Q: The target is trafficking protein particle complex subunit 2-like, from Sternorrhyncha: MANRYYFVMVGREDNPLYQRGFSCKEANDNENKYYYEFIAHASLDLLDEQVWQTDHMYLKTIDKFNDMMVSAFVTPTGVKFLMVHDSKNEEGIKKFFTSVYELFIKYSLNPFYKINTPINSTYFDSKVNFLGRKFLTGN

The starting binder is a nanobody, numbered sequentially along its chain: QVQLVESGGGLVQSGDSLRLSCTASGRTDDLGYYGWYRQAPGKRRELVADIFGEDGTRYADSVKGRFTISRDNTKDTVYLQMNSLKPEDTAVYYCNAADLTTLRNYWGKGTQVTVSS

Predicted structure:
Amino acid sequence: MANRYYFVMVGREDNPLYQRGFSCKEANDNENKYYYEFIAHASLDLLDEQVWQTDHMYLKTIDKFNDMMVSAFVTPTGVKFLMVHDSKNEEGIKKFFTSVYELFIKYSLNPFYKINTPINSTYFDSKVNFLGRKFLTGN
Amino acid sequence: QVQLVESGGGLVQSGDSLRLSCTASGRTDDLGYYGWYRQAPGKRRELVADIFGEDGTRYADSVKGRFTISRDNTKDTVYLQMNSLKPEDTAVYYCNAADLTTLRNYWGKGTQVTVSS
């Protein structure tokens, strides 16, 4: 009934920028975290191949592993958004990615933020959590 | 559909300046993002500079202080002013635009910039 969602933002050199789980279940458990991160990382080669085949930023499901799917969104700057999930909620994931991208644009204009580095902002994290509740786990 | 056409590339000497132009045509009303990217032989395409609507501009560290991105919305045109050019700036320069309503991403065919020592 409750779906699992694990969100990852990856930089141009496949470096981690941000991660956060959303679930009525144990998405942020250490064992599950490493499992989801492995799935997300393993999908990056497939993502790189698919980006050249479309002008769409939202790529839908790009990979599947066991009962999990990986949905993807790639920004013009090459920052990659990945969602490891077991849901049928593609529209919610698309809206979540779009809203996080708008938030990321504004965050990345901060002159103290160095491009392609981890996002260490409690404000950013708070807004992402709200968006996750709005589009992924809640009504 | 949106088409992007770059111009202004060429062969120059180290220390010279160039101004690249990128003109967008088609359904350009909702293009909220423009960027200049470059790709040298054997390397990945990298961001040079971009501009987000009214939110501001960004520059790669390697070009800060030398390059300036600007846009003229009346002509659907984005410019890259490149000053104090170096041989390491040699690349094909691509214009990129994004429509944030449709989530579509558009690329030009590129213009060659070659900087000799």
């Amino acid at each position: 009934m409750a779906n699992r969602y694990y969100f990852v933002m990856v930089g141009r050199e496949d470096n981690p920028l941000y991660q956060r789980g959303f679930s009525c279940k144990e998405a942020n458990d250490n064992e599950n975290k490493y499992y989801y991160e492995f799935i997300a990382h393993a999908s990056l080669d497939l993502l790189d191949e698919q980006v050249w085949q479309t002008d769409h930023m939202y790529l839908k499901t790009i990979d599947k592993f066991n009962d999990m799917m990986v949905s993807a969104f790639v920004t013009p700057t090459g920052v990659k958004f990945l969602m490891v999930h077991d849901s049928k909620n593609e529209e919610g994931i698309k809206k979540f990615f779009t809203s996080v991208y708008e938030l990321f644009i504004k965050y990345s204009l901060n002159p103290f933020y160095k491009i392609n580095t981890p996002i260490n902002s409690t404000y950013f994290d708070s807004k992402v959590n709200f968006l996750g509740r709005k589009f992924l786990t809640g009504n | 559909q949106v088409q992007l056409v770059e111009s202004g590339g060429g062969l120059v000497q180290s220390g010279d300046s160039l101004r690249l132009s990128c003109t967008a045509s088609g359904r350009t009303d909702d293009l909220g993002y423009y960027g200049w990217y470059r790709q040298a032989p054997g390397k990945r395409r990298e961001l040079v500079a971009d501009i987000f609507g009214e939110d501001g501009t960004r520059y790669a560290d390697s070009v800060k202080g030398r390059f300036t991105i600007s846009r003229d919305n009346t002509k659907d045109t984005v410019y890259l002013q490149m000053n104090s050019l170096k041989p390491e700036d040699t690349a094909v320069y691509y214009c990129n635009a994004a429509d944030l309503t449709t989530l579509r991403n558009y690329w030009g065919k590129g213009t060659q910039v070659t900087v000799s020592s």

Where do they meet?

A: The nanobody's CDR3 lies against the target's Asp55 to Met57 loop and reaches Phe73, Lys94 and Tyr101. CDR2 meets the target's helical Ile105, Ser108 and Leu109, while CDR1 and the framework cover its Pro76 and Thr77. All structures and changes in binding here are computed, not measured.

Q: The first variant makes two CDR2 edits, Phe52 to Tyr and Tyr59 to Val. Phe52 rests on the target's Ile105, and Tyr59 grazes its Ile115. What happens?

A: The pair is predicted to stabilize the complex and becomes the baseline. Tyr52 reaches the target's Lys106 as well as Ile105, Val59 has no lasting contact, and the binder's Arg58 leaves target Leu109. The longer aromatic side chain may help, but neither edit is tested alone.

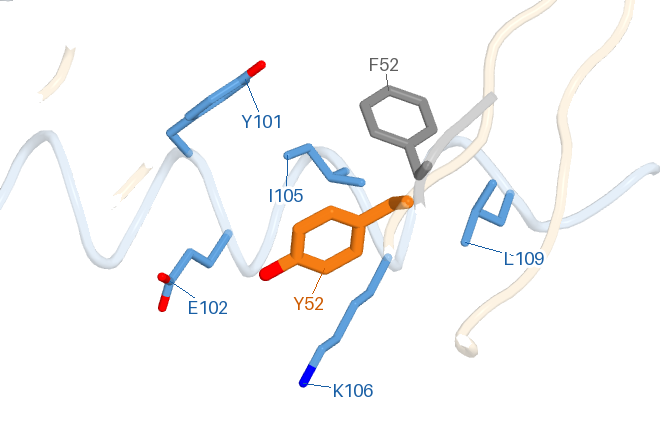
Phe52 to Tyr near Ile105 and Lys106, with the old side chain gray, the new one orange and target residues blue. Throughout, dashed lines are the polar contacts of just the one model drawn; the text goes by what most predictions agree on, which may be fewer bonds.

Q: Next come Gly56 to Arg in CDR2 and Asn105 to Thr in CDR3. Gly56 brushes the target's Leu109, and Asn105 forms a backbone-to-backbone hydrogen bond with its Asp55.

A: Together they are predicted to destabilize the complex. Arg56 and Arg58 now lean on target Leu109, and Thr105 keeps the bond and touches target Met57. However, Tyr37 and Asn96 lose their packing on target Pro76, and Tyr52 on target Lys106, which may outweigh the gains.

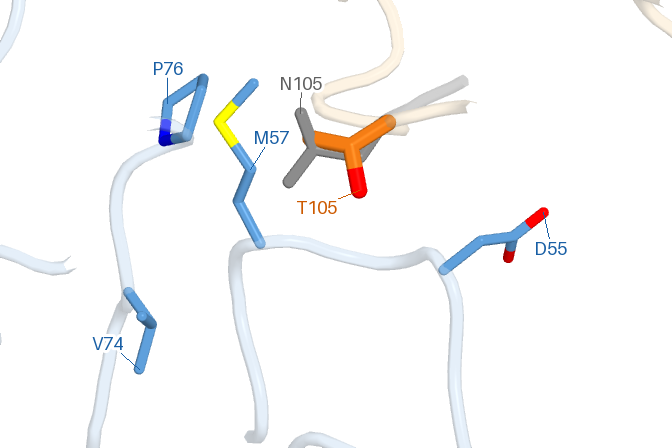
Asn105 to Thr beside the target's Asp55, Met57 and Pro76.

Q: What about Gly56 to Ile with Asn105 to His, at those same spots by target Leu109 and Asp55?

A: This is predicted to destabilize the complex severely. No reliable binding arrangement emerges, so contacts cannot show which edit is responsible.

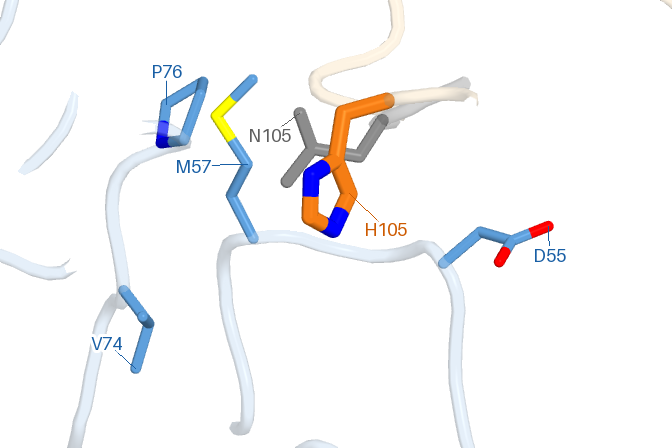
Asn105 to His near the target's Asp55, Met57 and Pro76.

Q: Arg104 in CDR3 forms a salt bridge with the target's Asp55 and lies against its His56. How does Arg104 to Gln fare?

A: It is predicted to destabilize the complex. Gln104 still touches His56, but the neutral amide loses the salt bridge and supplies nothing in its place, which is the likely cost.

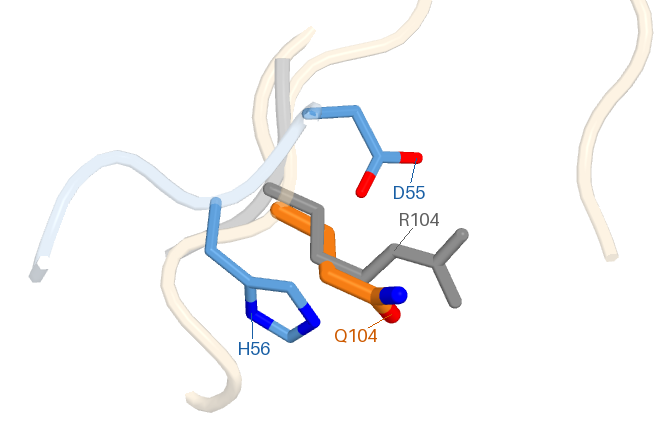
Arg104 to Gln with the target's Asp55 and His56.

Q: And Gly56 to Asp alone, where the glycine just skims target Leu109?

A: The prediction is a destabilized complex. Asp56 presses against Leu109, while Tyr52 loses target Lys106 and Asn96 loses target Pro76. Both losses also accompany Arg56, so a side chain of either charge here may nudge the binder out of position.

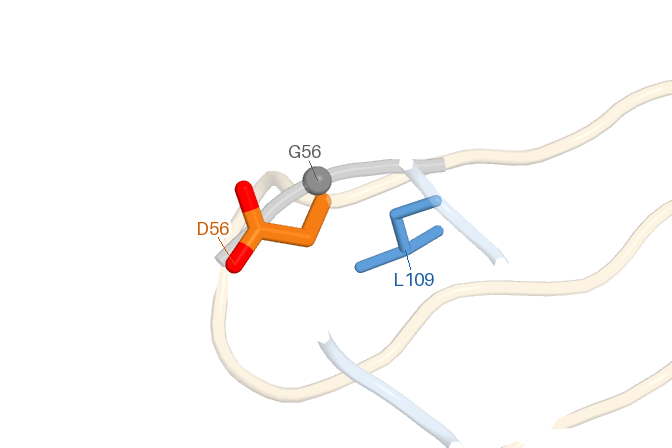
Gly56 to Asp next to the target's Leu109.

Q: What does Arg104 to Tyr do to the pairing with target Asp55 and His56?

A: Predicted stability is essentially unchanged, and the baseline keeps arginine. The salt bridge disappears, but Tyr104 both packs against His56 and hydrogen-bonds to it. That plausibly compensates in a way glutamine does not.

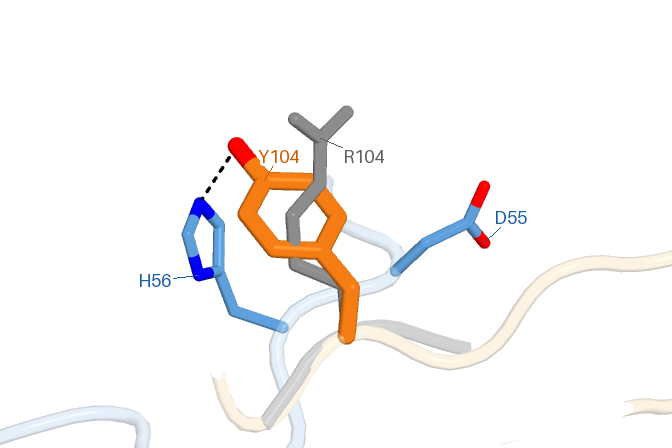
Arg104 to Tyr with the target's Asp55 and His56.

Q: Take Tyr52 to Arg with Arg58 to Gln. Tyr52 covers the target's Ile105 and Lys106, while Arg58 hydrogen-bonds to its Ser108 and touches Ile115.

A: These edits are predicted to destabilize the complex greatly, leaving its arrangement uncertain. Arg52 would bring positive charge near Lys106, and Gln58 has less reach than arginine. Either could matter.

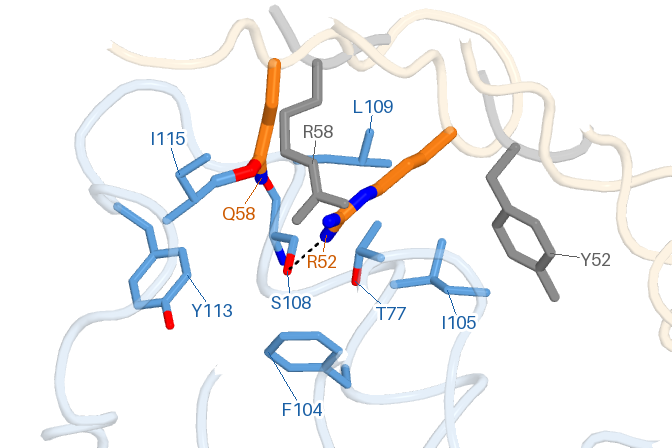
Tyr52 to Arg and Arg58 to Gln near the target's Ile105, Ser108, Leu109 and Ile115.

Q: Suppose the only edit is Tyr52 to Leu, again facing target Ile105 and Lys106.

A: A large destabilization is predicted, with no dependable placement of the binder. Since phenylalanine and tyrosine both fit, this helix surface seems to need a broad aromatic ring, and hydrophobicity alone is probably not enough.

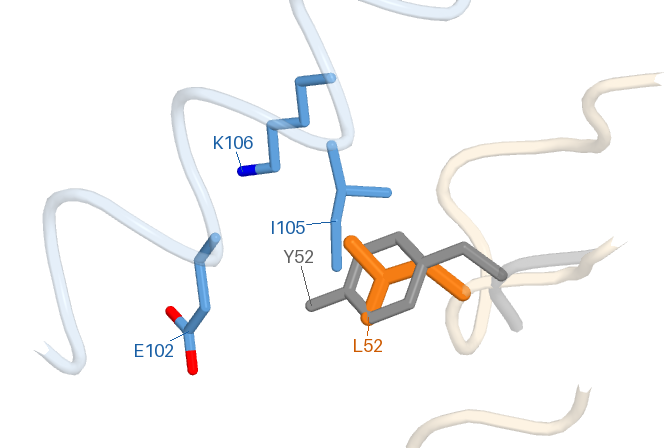
Tyr52 to Leu by the target's Glu102, Ile105 and Lys106.

Q: Asn105 bonds to target Asp55 through its backbone. What follows from Asn105 to Gly?

A: The edit is predicted to destabilize the complex sharply. The bond survives, so the contacts do not explain the drop. Glycine may make CDR3 too flexible or leave a gap against the target.

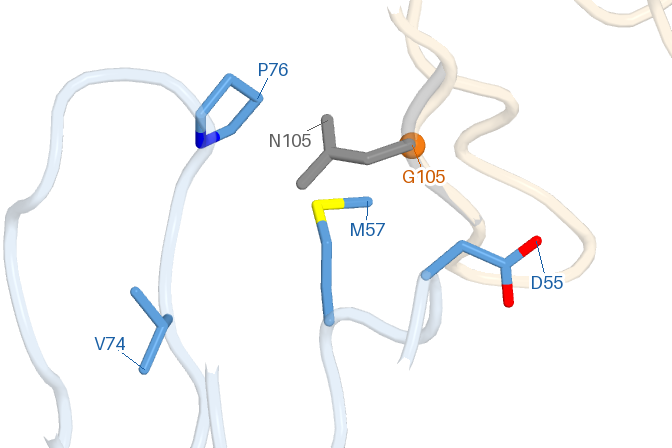
Asn105 to Gly near the target's Asp55, Met57 and Pro76.

Q: Leu100 in CDR3 sits on the target's Tyr101. What about Leu100 to Val?

A: Valine is predicted to destabilize the complex. It keeps Tyr101 and adds target Glu102, while Tyr52 loses target Lys106. The shorter side chain, branched near the backbone, may fit the helix less well despite touching more residues.

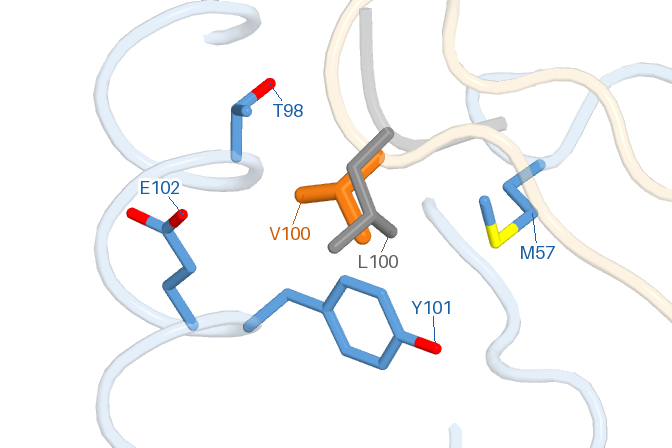
Leu100 to Val against the target's Tyr101 and Glu102.

Q: Now Tyr52 to Arg comes with Thr57 to Ser, also in CDR2. Tyr52 lies on target Ile105 and Lys106, and Thr57 hardly reaches target Leu109.

A: The pair is predicted to destabilize the complex heavily, and no trustworthy structure results. Arg52 is not isolated, but all three variants lacking a ring there fare poorly, which points toward that position.

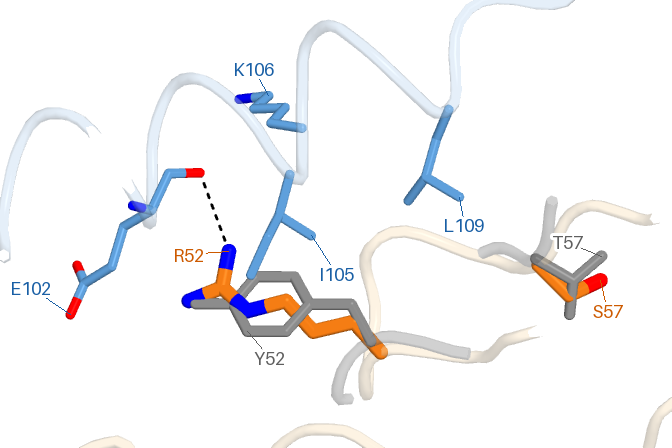
Tyr52 to Arg and Thr57 to Ser near the target's Ile105, Lys106 and Leu109.

Q: Another variant combines Tyr33 to Trp in CDR1 with Asn105 to Leu. Tyr33 rests on the target's Pro76, and Asn105 has its backbone bond to Asp55.

A: This is predicted to stabilize the complex substantially and becomes the baseline. Trp33 spans the target's Pro76 and Thr77. Leu105 keeps the bond and nestles against target Asp55, Met57 and Pro76, and the binder's Ala98 also meets Pro76. Tyr37 gives up packing on Pro76 and Thr77, and Tyr52 on Lys106. Better burial of the nonpolar patch around the proline is a likely reason, though the credit cannot be divided.

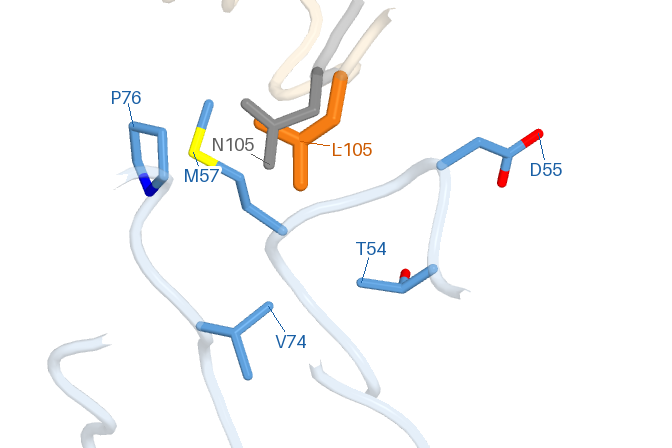
Asn105 to Leu among the target's Asp55, Met57 and Pro76.

Q: What of Arg58 to Phe with Leu103 to Thr? Arg58 now lies on the target's Leu109 and Ile115. Leu103, in CDR3, shares a backbone hydrogen bond with target Met57 and packs against it and Phe73.

A: A strongly destabilized complex is predicted, without a credible binding geometry. Small, polar threonine may underfill the hydrophobic spot by Phe73, or rigid phenylalanine may fit poorly in place of arginine.

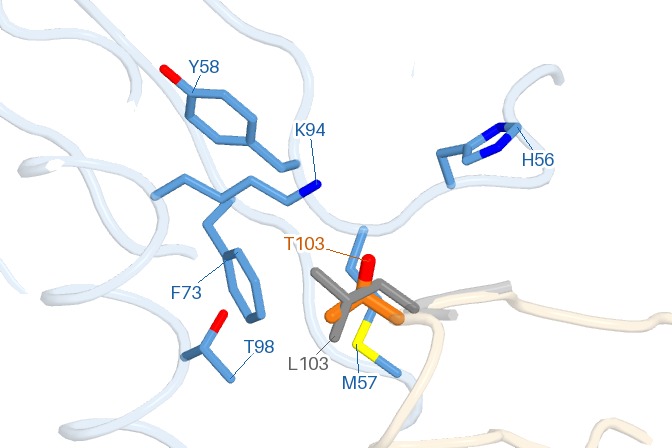
Leu103 to Thr near the target's Met57, Phe73 and Thr98.

Q: And Trp33 to Arg with Arg58 to Leu? Trp33 covers target Pro76 and Thr77, and Arg58 covers target Leu109 and Ile115.

A: They are predicted to destabilize the complex considerably. Arg33 retains only Pro76 and Leu58 only Ile115, while Ala98 leaves Pro76. Tyr37 regains that proline and Leu103 picks up target Lys94 and Thr98, but this apparently cannot offset thinner coverage at the edited positions.

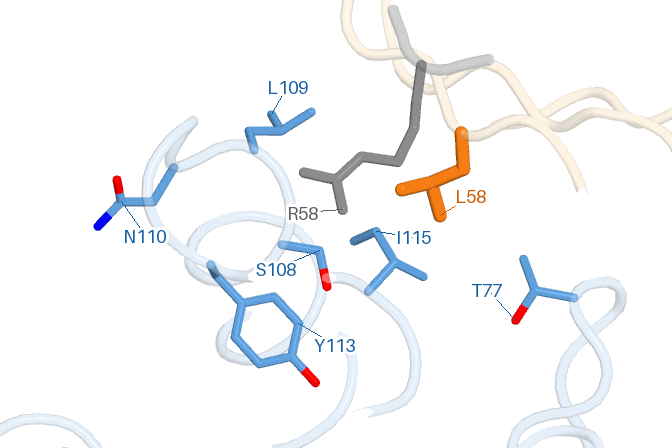
Arg58 to Leu by the target's Ser108, Leu109 and Ile115.

Q: Asn96 in CDR3 only grazes the target's Pro76. What does Asn96 to Asp do?

A: It is predicted to stabilize the complex and is carried forward. Asp96 has no persistent target contact, though Leu103 gains one with target Thr98. The effect may be indirect, through the shape of CDR3, but the contacts do not settle it.

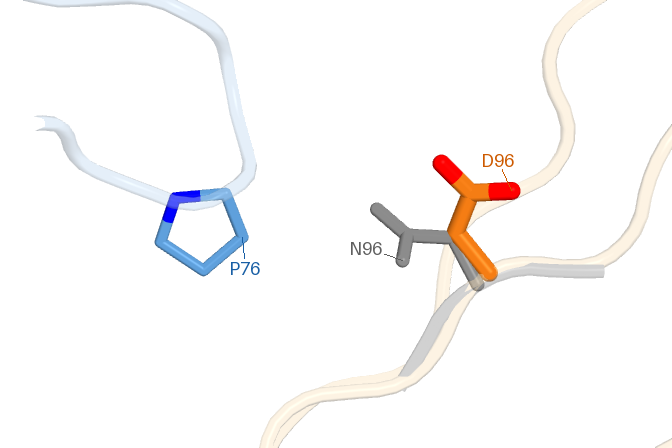
Asn96 to Asp near the target's Pro76.

Q: Which design is best overall?

A: The one carrying Tyr33 to Trp, Phe52 to Tyr, Tyr59 to Val, Asn96 to Asp and Asn105 to Leu. Its interface is confidently modelled, and its complex is predicted to be far more stable than the starting one.

Its sequence is: QVQLVESGGGLVQSGDSLRLSCTASGRTDDLGWYGWYRQAPGKRRELVADIYGEDGTRVADSVKGRFTISRDNTKDTVYLQMNSLKPEDTAVYYCDAADLTTLRLYWGKGTQVTVSS

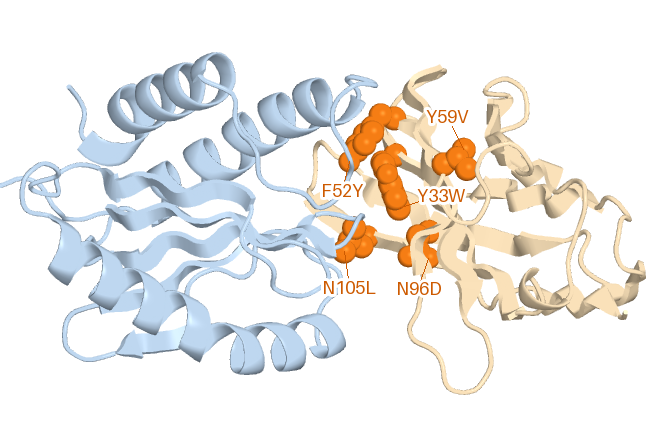
The final complex, with the target pale blue, the binder pale orange and side chains that differ from the start as orange spheres.

Q: What does this target want from a binder?

A: The predictions favor nonpolar cover around the target's Pro76, Thr77 and Met57, supplied jointly by Trp33 and Leu105, with Asp96 nearby. Along the target helix they favor an aromatic ring at binder position 52, where tyrosine finally touches Ile105 and Leu109 and hydrogen-bonds to Tyr101. Leucine suits binder position 100, against that same Tyr101.

CDR3 holds the target's Asp55 and Met57 through backbone hydrogen bonds, with Leu103 reaching its Phe73. Binder position 104 does best with packing plus a polar bond, from arginine to Asp55 or tyrosine to His56. Arg58, by the target's Ser108, Leu109 and Ile115, seems worth keeping, although it and Leu103 are only replaced in paired edits.

In the binder, the predictions argue against losing the ring at 52, replacing Gly56, or placing valine at 100, glutamine at 104 or glycine at 105. Extra contacts alone do not guarantee a better predicted complex.